Tuning a nanobody against a DUF1330 protein

Target, a DUF1330 domain-containing protein from Rhodospirillales: MAAYVIYNLTELVDEKAMGDYVQKFNAMFGKYDGKVLAIAPDFDVLEGDWNAERVVIIEFADMHALKRWHDADEYHPLIKLRQSAARGDMIALTGLG

Starting nanobody: QVQLVESGGGLVQAGGSLRLSCAASGSSLNDFVIGWYRQAPGKQREVVATSRVTGRATYADSVKGRFTISRDNDKNTVDLQMNNLKPEDTADYYCRAIDVRDYWYPFYYWGQGTQVTVSS

The predicted pose of the binder on its target:
């Protein structure tokens, strides 16, 4: 069953650090078989209080593939870089199909 | 390159109104998410209002019902109409633009700011 990362970037703190993160993410991500479905600096809040500057959605073949990326030793320093650059929340979920 | 210039700040009595304008040069604002932010002395910068590409707007709770963000395609501007101003609205006000076509390398364009002072 497909698995999804949803990243809700609530506040960009350091634009230069975010640029560095994006470059490093793009350099390493290809080996993990993920598909970036959305990088959304624009979205409509249809209901409720959705507080974000950017929403990212990434699809993986399954939760094992997702966690192989997120828990990878080479990604751990990039998690720290991303978190120094922005405040946000990241979740992983399993799709229905 | 997009450059943003804010205008319309000044001194106003509590209960009064001001209209801030964010004018862009170098590109049309049609493909940008535009936000108005403010920073009072000694405080963190905070979002006040956001205009999505579709024109849909969101507002901070502290300004809902008093402030209105709008786009003016003829002037290539995004305005913030501020009504029923309060002393706590005193701050430097900044315009920020995000080009929605630049999703891989997020670059945020900031104006220089315009000062709003609300006297009691």
């Amino acid at each position: 069953m497909a698995a999804y990362v949803i990243y809700n970037l609530t506040e960009l703190v350091d634009e230069k650090a975010m640029g560095d993160y994006v470059q490093k993410f793009n350099a390493m991500f290809g080996k993990y078989d993920g598909k970036v479905l959305a990088i959304a600096p624009d979205f409509d809040v249809l209901e409720g209080d959705w507080n974000a500057e950017r929403v990212v959605i990434i699809e993986f073949a399954d939760m094992h593939a997702l966690k192989r990326w997120h828990d990878a030793d080479e990604y751990h320093p990039l998690i720290k870089l991303r978190q120094s650059a922005a405040r946000g929340d990241m979740i992983a979920l399993t799709g229905l199909g | 390159q997009v450059q943003l210039v804010e205008s319309g700040g000044g001194l106003v009595q509590a209960g009064g109104s001001l209209r801030l304008s964010c004018a862009a040069s170098g590109s049309s604002l049609n493909d940008f998410v535009i936000g108005w932010y403010r920073q009072a002395p000694g405080k963190q910068r905070e979002v006040v209002a956001t205009s999505r590409v579709t024109g849909r707007a969101t507002y901070a709770d502290s300004v809902k019902g008093r402030f209105t963000i709008s786009r003016d395609n003829d002037k290539n501007t995004v305005d913030l109409q501020m009504n029923n101003l309060k002393p706590e609205d005193t701050a430097d006000y900044y315009c920020r633009a995000i080009d929605v076509r630049d999703y891989w390398y997020p670059f945020y364009y900031w104006g220089q700011g315009t000062q709003v002072t609300v006297s009691s």

The site combined a target loop from Pro41 to Val45, strand residues including Ile39, Glu53 and Arg54, and a helical stretch around Glu15 and Val22. At the start, the binder's CDR2 lay along the loop, while CDR3 reached across the strands and helix. Numbering is sequential along each chain, not by an antibody scheme. The structures and binding effects described here, however plausible, were computed and not measured.

The first step was Arg52→Pro + Tyr108→Arg. The binder's Arg52 had hydrogen-bonded to the backbone of target Pro41 and Phe43, while Tyr108 had touched target Leu12, Glu15 and Glu53. Here is what the pair did: it lowered predicted affinity. No reliable pose emerged. Proline cannot donate hydrogen bonds and arginine lacks a ring for packing, so either change could have been responsible.

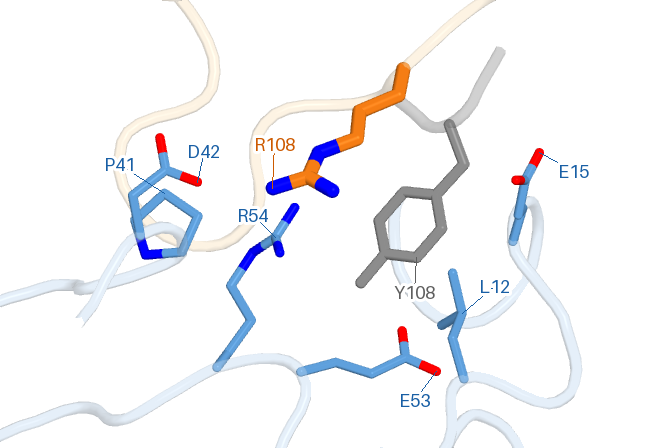
Tyr108→Arg near target Leu12, Glu15 and Glu53, with the old side chain gray, the new one orange and target residues blue. The close-ups each come from a single predicted structure, whose polar contacts are dashed; the discussion ignores those that don't recur across predictions.

Next came Pro106→Asp, at a residue that only grazed target Met18, Val22 and Arg54. With the starting design as the baseline, it reduced predicted affinity. The binder could not be placed with confidence, perhaps because a negative charge sat poorly beside the greasy Met18 and Val22.

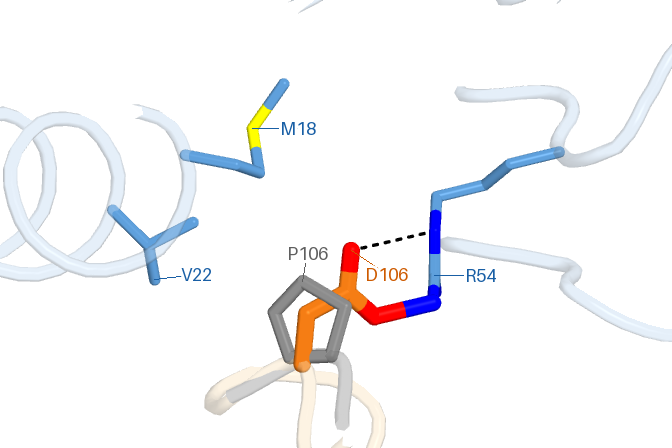
Pro106→Asp with target Met18, Val22 and Arg54.

Consider Ile98→Val + Trp104→Ser. Ile98 had rested on target Pro41, and Trp104 on target Phe25, Asn26 and Ile39. The pair helped predicted binding and became the baseline. Val98 kept Pro41, while Ser104 made no lasting contact. The pose shifted, bringing binder Tyr105 onto target Glu15 and Lys16 and Phe107 onto target Leu12, though Trp110 lost a hydrogen bond to Glu15. Shedding bulk may have let CDR3 settle differently.

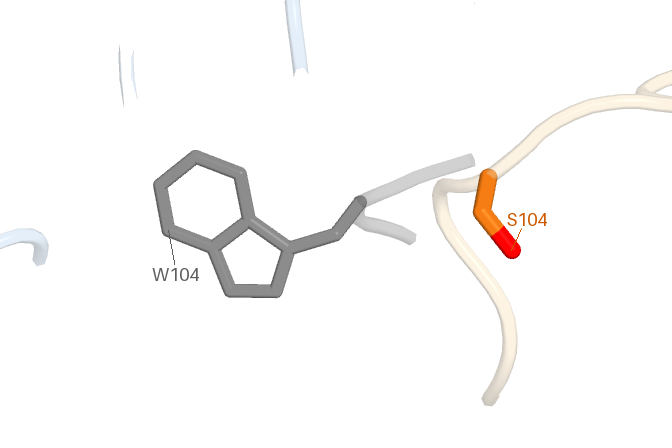
Trp104→Ser, with the old binder laid onto the new pose and no target residue near enough to draw.

In Asp102→Thr + Tyr105→Leu, the aspartate had brushed target Arg54 and the tyrosine had leaned on target Glu15 and Lys16. With these changes, the target was expected to be held more weakly. No dependable pose was found. Losing a negative charge near Arg54 was one possible cause, though it was not tested alone.

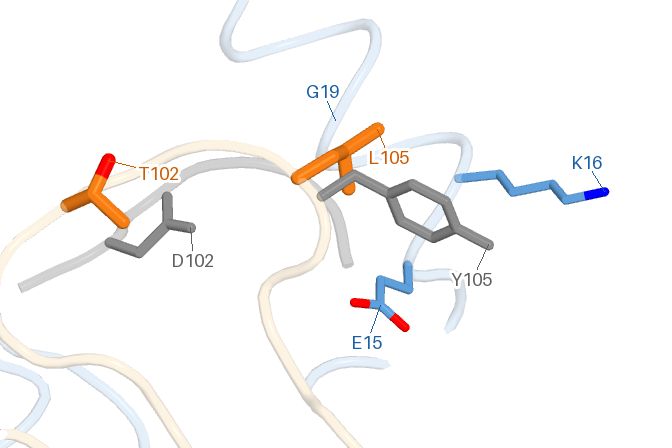
Tyr105→Leu + Asp102→Thr with target Glu15, Lys16 and Gly19.

The following step was Phe32→Tyr + Thr54→Ile. Phe32 had no stable contact, and Thr54 by then only skimmed target Asp42 and Asp44. The pair raised predicted affinity and was carried forward. Tyr32 stayed off the target, but Ile54 packed on Asp42 and Phe43 and hydrogen-bonded to Asp42 through its backbone. Binder Arg56 gained a backbone hydrogen bond and a salt bridge with Asp44, while Arg52 lost its bond to Pro41. The contacts suggested that a nonpolar side chain seated CDR2 better, without proving that Ile54 deserved the credit.

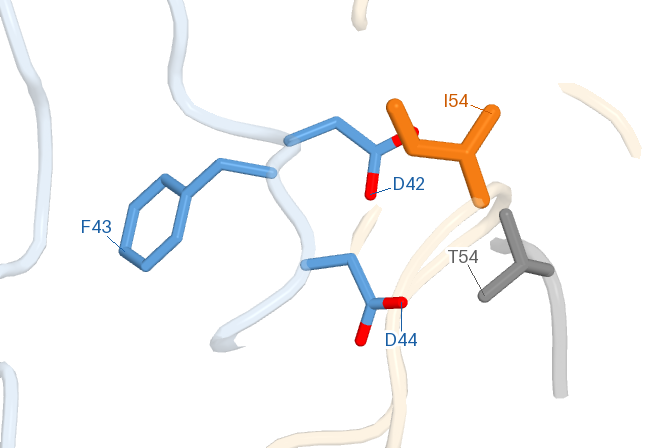
Thr54→Ile with target Asp42, Phe43 and Asp44.

Tyr105→Gly + Phe107→Gly removed two rings, which in this baseline lay on target Gly19 and on target Met18 and Val22, respectively. Predicted affinity stayed about level, and the baseline was kept. Gly105 just reached Val22, Gly107 held no contact, and binder Val100 left target Pro41. Apparently the two rings, as then placed, contributed little on balance.

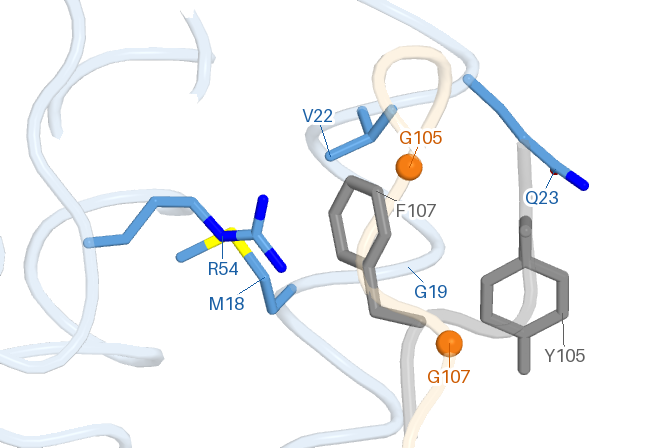
Phe107→Gly + Tyr105→Gly with target Met18, Gly19 and Val22.

Now take Tyr108→Trp, where the tyrosine packed against target Leu12 and Glu15. It made little difference to predicted binding and was not adopted. Tryptophan kept both contacts and added Met18, suggesting that the patch accepted either ring without rewarding the extra surface.

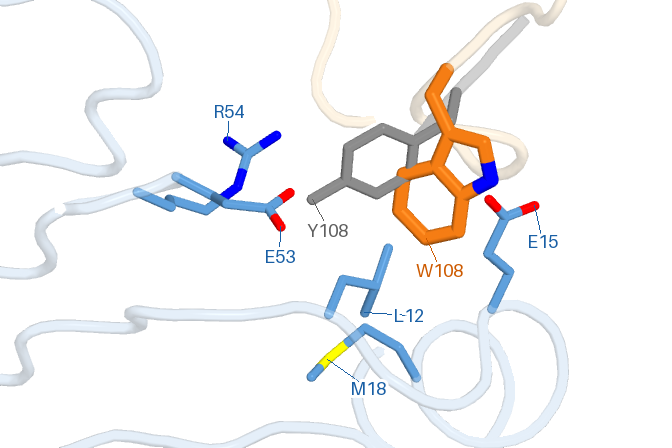
Tyr108→Trp with target Leu12, Glu15 and Met18.

Val53→Ser + Arg96→Tyr altered two separate regions. The binder's Val53 had packed on target Asp42 and bonded to it through the backbone, and Arg96 had formed a salt bridge with target Glu53. Had the pair been adopted, the modelled hold would have been far weaker. There was no credible pose. Tyrosine cannot replace the charge pairing and serine offers less packing surface, so both losses may have mattered.

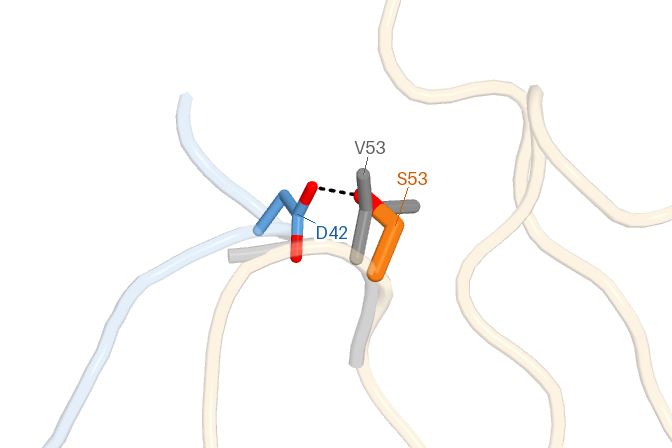
Val53→Ser with target Asp42.

Then came Ile54→Asn + Gly55→Asn. Ile54 had gripped target Asp42 and Phe43, and Gly55 had lightly touched Asp42 through Asp44. These changes lowered predicted affinity. Neither asparagine kept a steady contact, and binder Arg56 lost its backbone bond to Asp44, although Arg52 recovered its bond to Pro41. Polar side chains at this turn seemed to loosen CDR2.

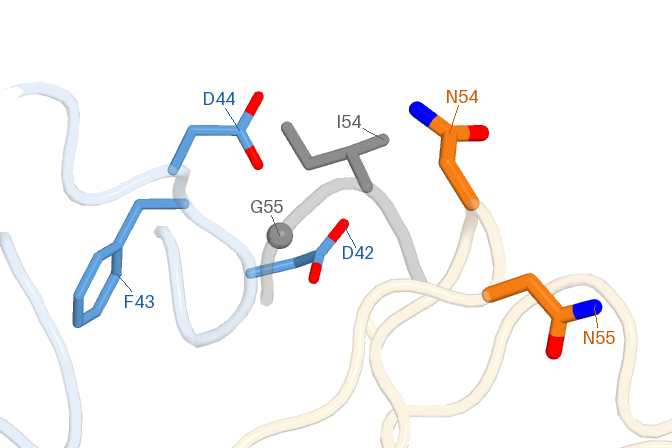
Ile54→Asn + Gly55→Asn with target Asp42, Phe43 and Asp44.

Gly55→Ile + Val100→Tyr enlarged the same glycine and a valine resting on target Pro41 and Asp42. Against the baseline, predicted affinity fell sharply. No convincing pose remained, plausibly because one or both larger residues crowded the target loop.

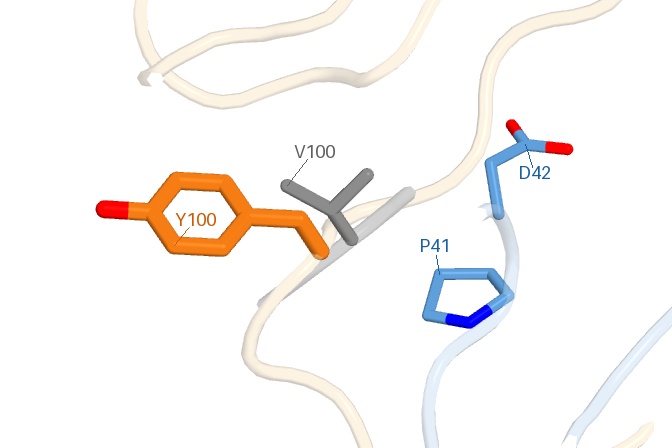
Val100→Tyr with target Pro41 and Asp42.

Turn to Ile54→Val + Val98→Ile, at binder positions touching target Asp42 and Phe43, and target Pro41, respectively. Predicted binding was essentially unchanged, so the baseline stood. Val54 kept its Asp42 contacts but no longer packed on Phe43, and Ile98 still met Pro41. Both positions seemed to accept either branched nonpolar residue.

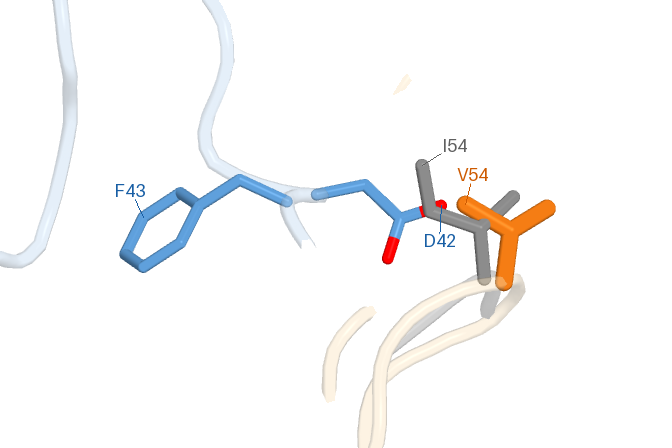
Ile54→Val with target Asp42 and Phe43.

Gly55→Arg changed only the glycine bordering target Asp42, Phe43 and Asp44. With it, the target was predicted to be held far more weakly. The pose became uncertain, even though arginine might seem a natural partner for two aspartates. The turn probably lacked room for a side chain, or needed backbone angles that glycine adopts most easily.

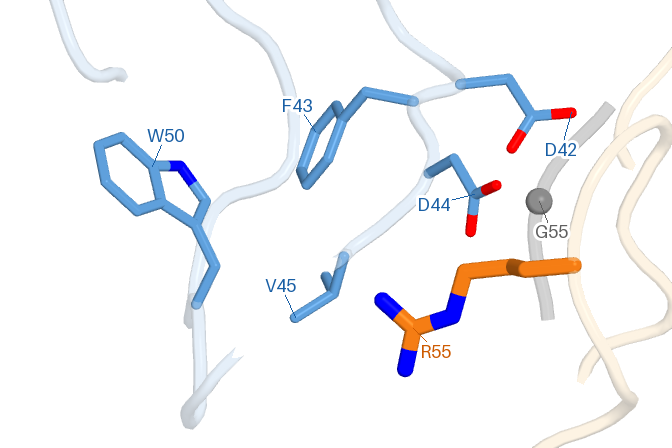
Gly55→Arg with target Asp42, Phe43, Asp44 and Val45.

The next step was Tyr105→Phe + Pro106→Thr. Tyr105 had lain on target Gly19, and Pro106 had no persistent contact. Together they raised predicted affinity and formed the new baseline. Thr106 stayed clear of the target, but Phe105 nestled among target Leu9, Met18, Val22, Ile39 and Arg54. Binder Asp102 gained a salt bridge and a backbone hydrogen bond with Arg54, and Tyr108 also hydrogen-bonded to it, while Val53 lost packing on target Asp42 and Val100 on Pro41. A ring without a hydroxyl is easier to bury, and removing proline may have freed the loop to deliver it.

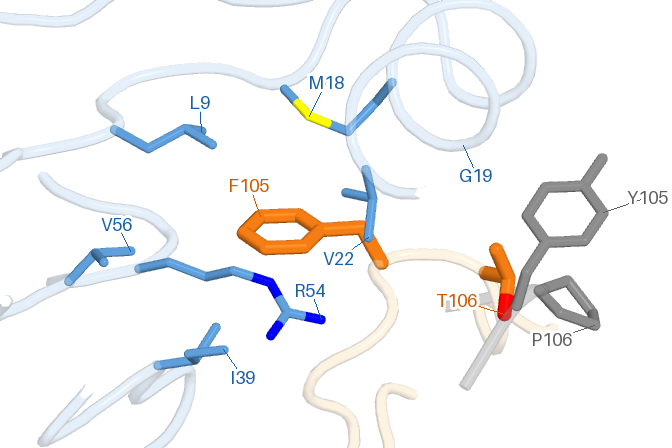
Tyr105→Phe + Pro106→Thr with target Leu9, Met18, Val22, Ile39 and Arg54, the old binder laid onto the new pose.

Gly55→His + Tyr108→Lys replaced the glycine beside the target loop and the tyrosine contacting target Leu12, Glu15 and Arg54. Relative to the baseline, predicted affinity dropped steeply. No trustworthy pose was obtained. Histidine may have disrupted the turn, and lysine would have traded a ring for a positive charge near Arg54.

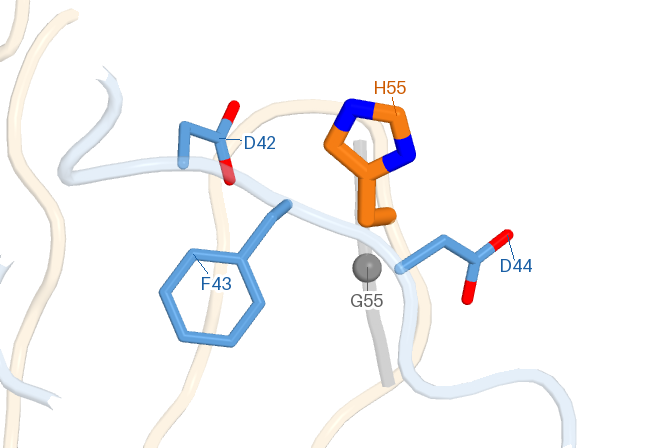
Gly55→His with target Asp42, Phe43 and Asp44.

Consider next Tyr103→Thr, at a residue packed on target Ile39. It helped predicted binding and was kept. Threonine preserved that contact, and binder Phe105 additionally reached target Leu12. This lone change suggested that a small side chain sufficed at Ile39 and let the nearby phenylalanine settle better.

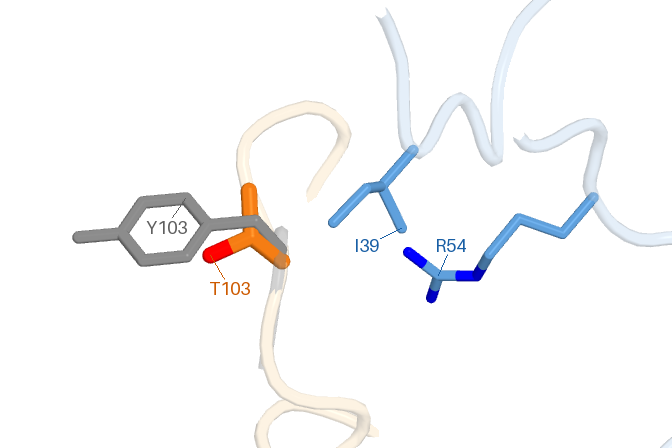
Tyr103→Thr with target Ile39 and Arg54.

Asp99→Glu + Val100→Leu lengthened two residues, the first grazing target Pro41 and the second packed on target Asp42. Adopting them would have loosened the predicted hold. Both contacts persisted, and binder Val33 even gained one with Pro41, so the contacts did not explain the loss.

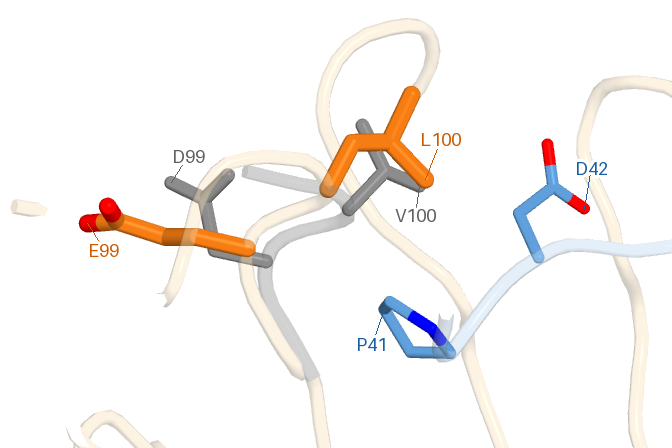
Val100→Leu + Asp99→Glu with target Pro41 and Asp42.

Ile54→Glu + Gly55→Tyr returned to the CDR2 residues facing target Asp42, Phe43 and Asp44. The pair greatly lowered predicted affinity. Tyr55 packed on all three, but Glu54 only skimmed Asp42, without the former backbone bond. Repulsion from the aspartates and strain in the turn probably outweighed the added packing.

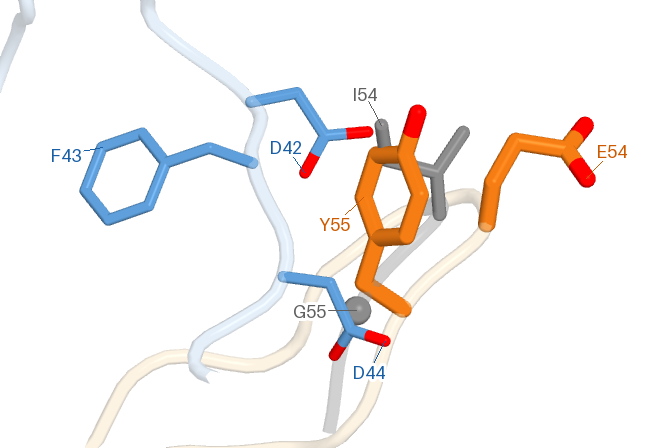
Gly55→Tyr + Ile54→Glu with target Asp42, Phe43 and Asp44.

In Arg52→Val + Tyr108→Ala, the arginine had rested on target Phe43, and the tyrosine had engaged target Leu12, Glu15 and Arg54. Predicted affinity ended far below the baseline. No pose could be assigned confidently. Shorter side chains likely gave up contacts in both regions, though their shares could not be separated.

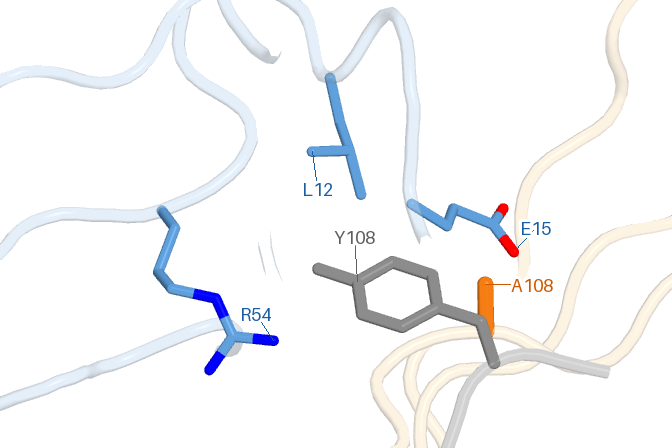
Tyr108→Ala with target Leu12, Glu15 and Arg54, the variant laid onto the earlier design's pose.

Take Leu29→Ile + Arg101→Lys + Phe107→Gly, at three binder positions then without steady target contact. The trio helped predicted binding and became the baseline. None of the new residues made a lasting contact either, so the interface offered no explanation, though an effect on loop shape was possible.

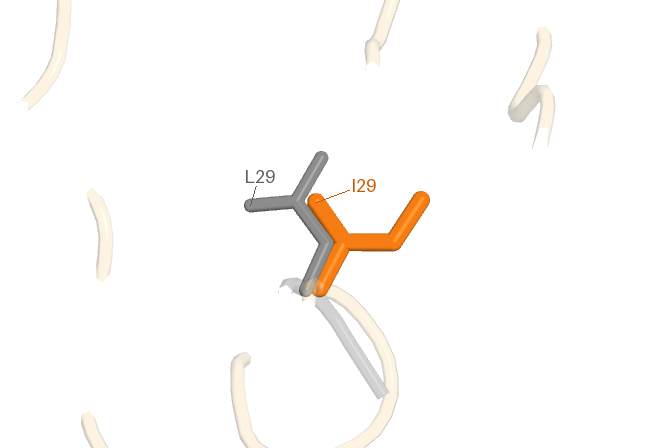
Leu29→Ile, with no target residue near enough to draw.

That design was the best overall, with a confidently modelled interface and far better predicted binding than the start. It carried Leu29→Ile + Phe32→Tyr + Thr54→Ile + Ile98→Val + Arg101→Lys + Tyr103→Thr + Trp104→Ser + Tyr105→Phe + Pro106→Thr + Phe107→Gly.

Final nanobody: QVQLVESGGGLVQAGGSLRLSCAASGSSINDYVIGWYRQAPGKQREVVATSRVIGRATYADSVKGRFTISRDNDKNTVDLQMNNLKPEDTADYYCRAVDVKDTSFTGYYWGQGTQVTVSS

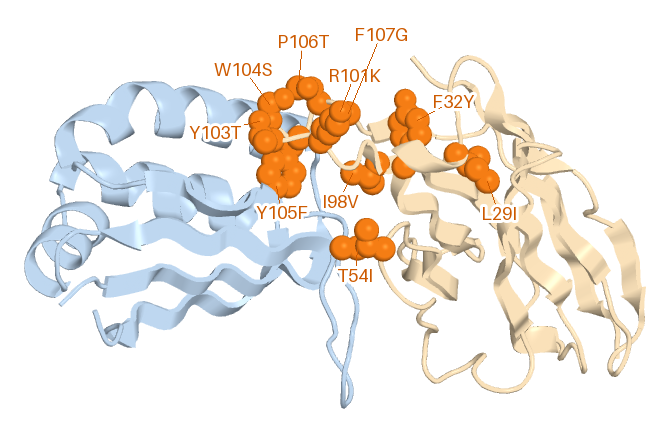
The whole final complex, with the target pale blue, the binder pale orange and side chains that differ from the start as orange spheres.

Along the target's Pro41 to Val45 loop, the predictions favored a close-fitting binder: isoleucine or valine at 54 and 98, valine at 100, and glycine at 55. Backbone hydrogen bonds from binder residues 53, 54 and 56 secured target Asp42 and Asp44, while binder Arg52 lay on Phe43. Across the strands and helix, the predictions favored Phe105 in the hollow lined by target Leu9, Leu12, Met18 and Val22, a small threonine at 103 against target Ile39, and an aromatic ring at 108. Complementary charges completed the modelled interface, pairing binder Arg96 with target Glu53, Asp102 with target Arg54, and framework Lys64 with target Asp49.

The clearest things to avoid, by these predictions, were a side chain at binder position 55 and aspartate at 106. Asparagine or glutamate at 54, extra bulk at 100, loss of the ring at 108, and replacement of Arg52, Arg96 or Asp102 were also disfavored, though each was tested only alongside another change.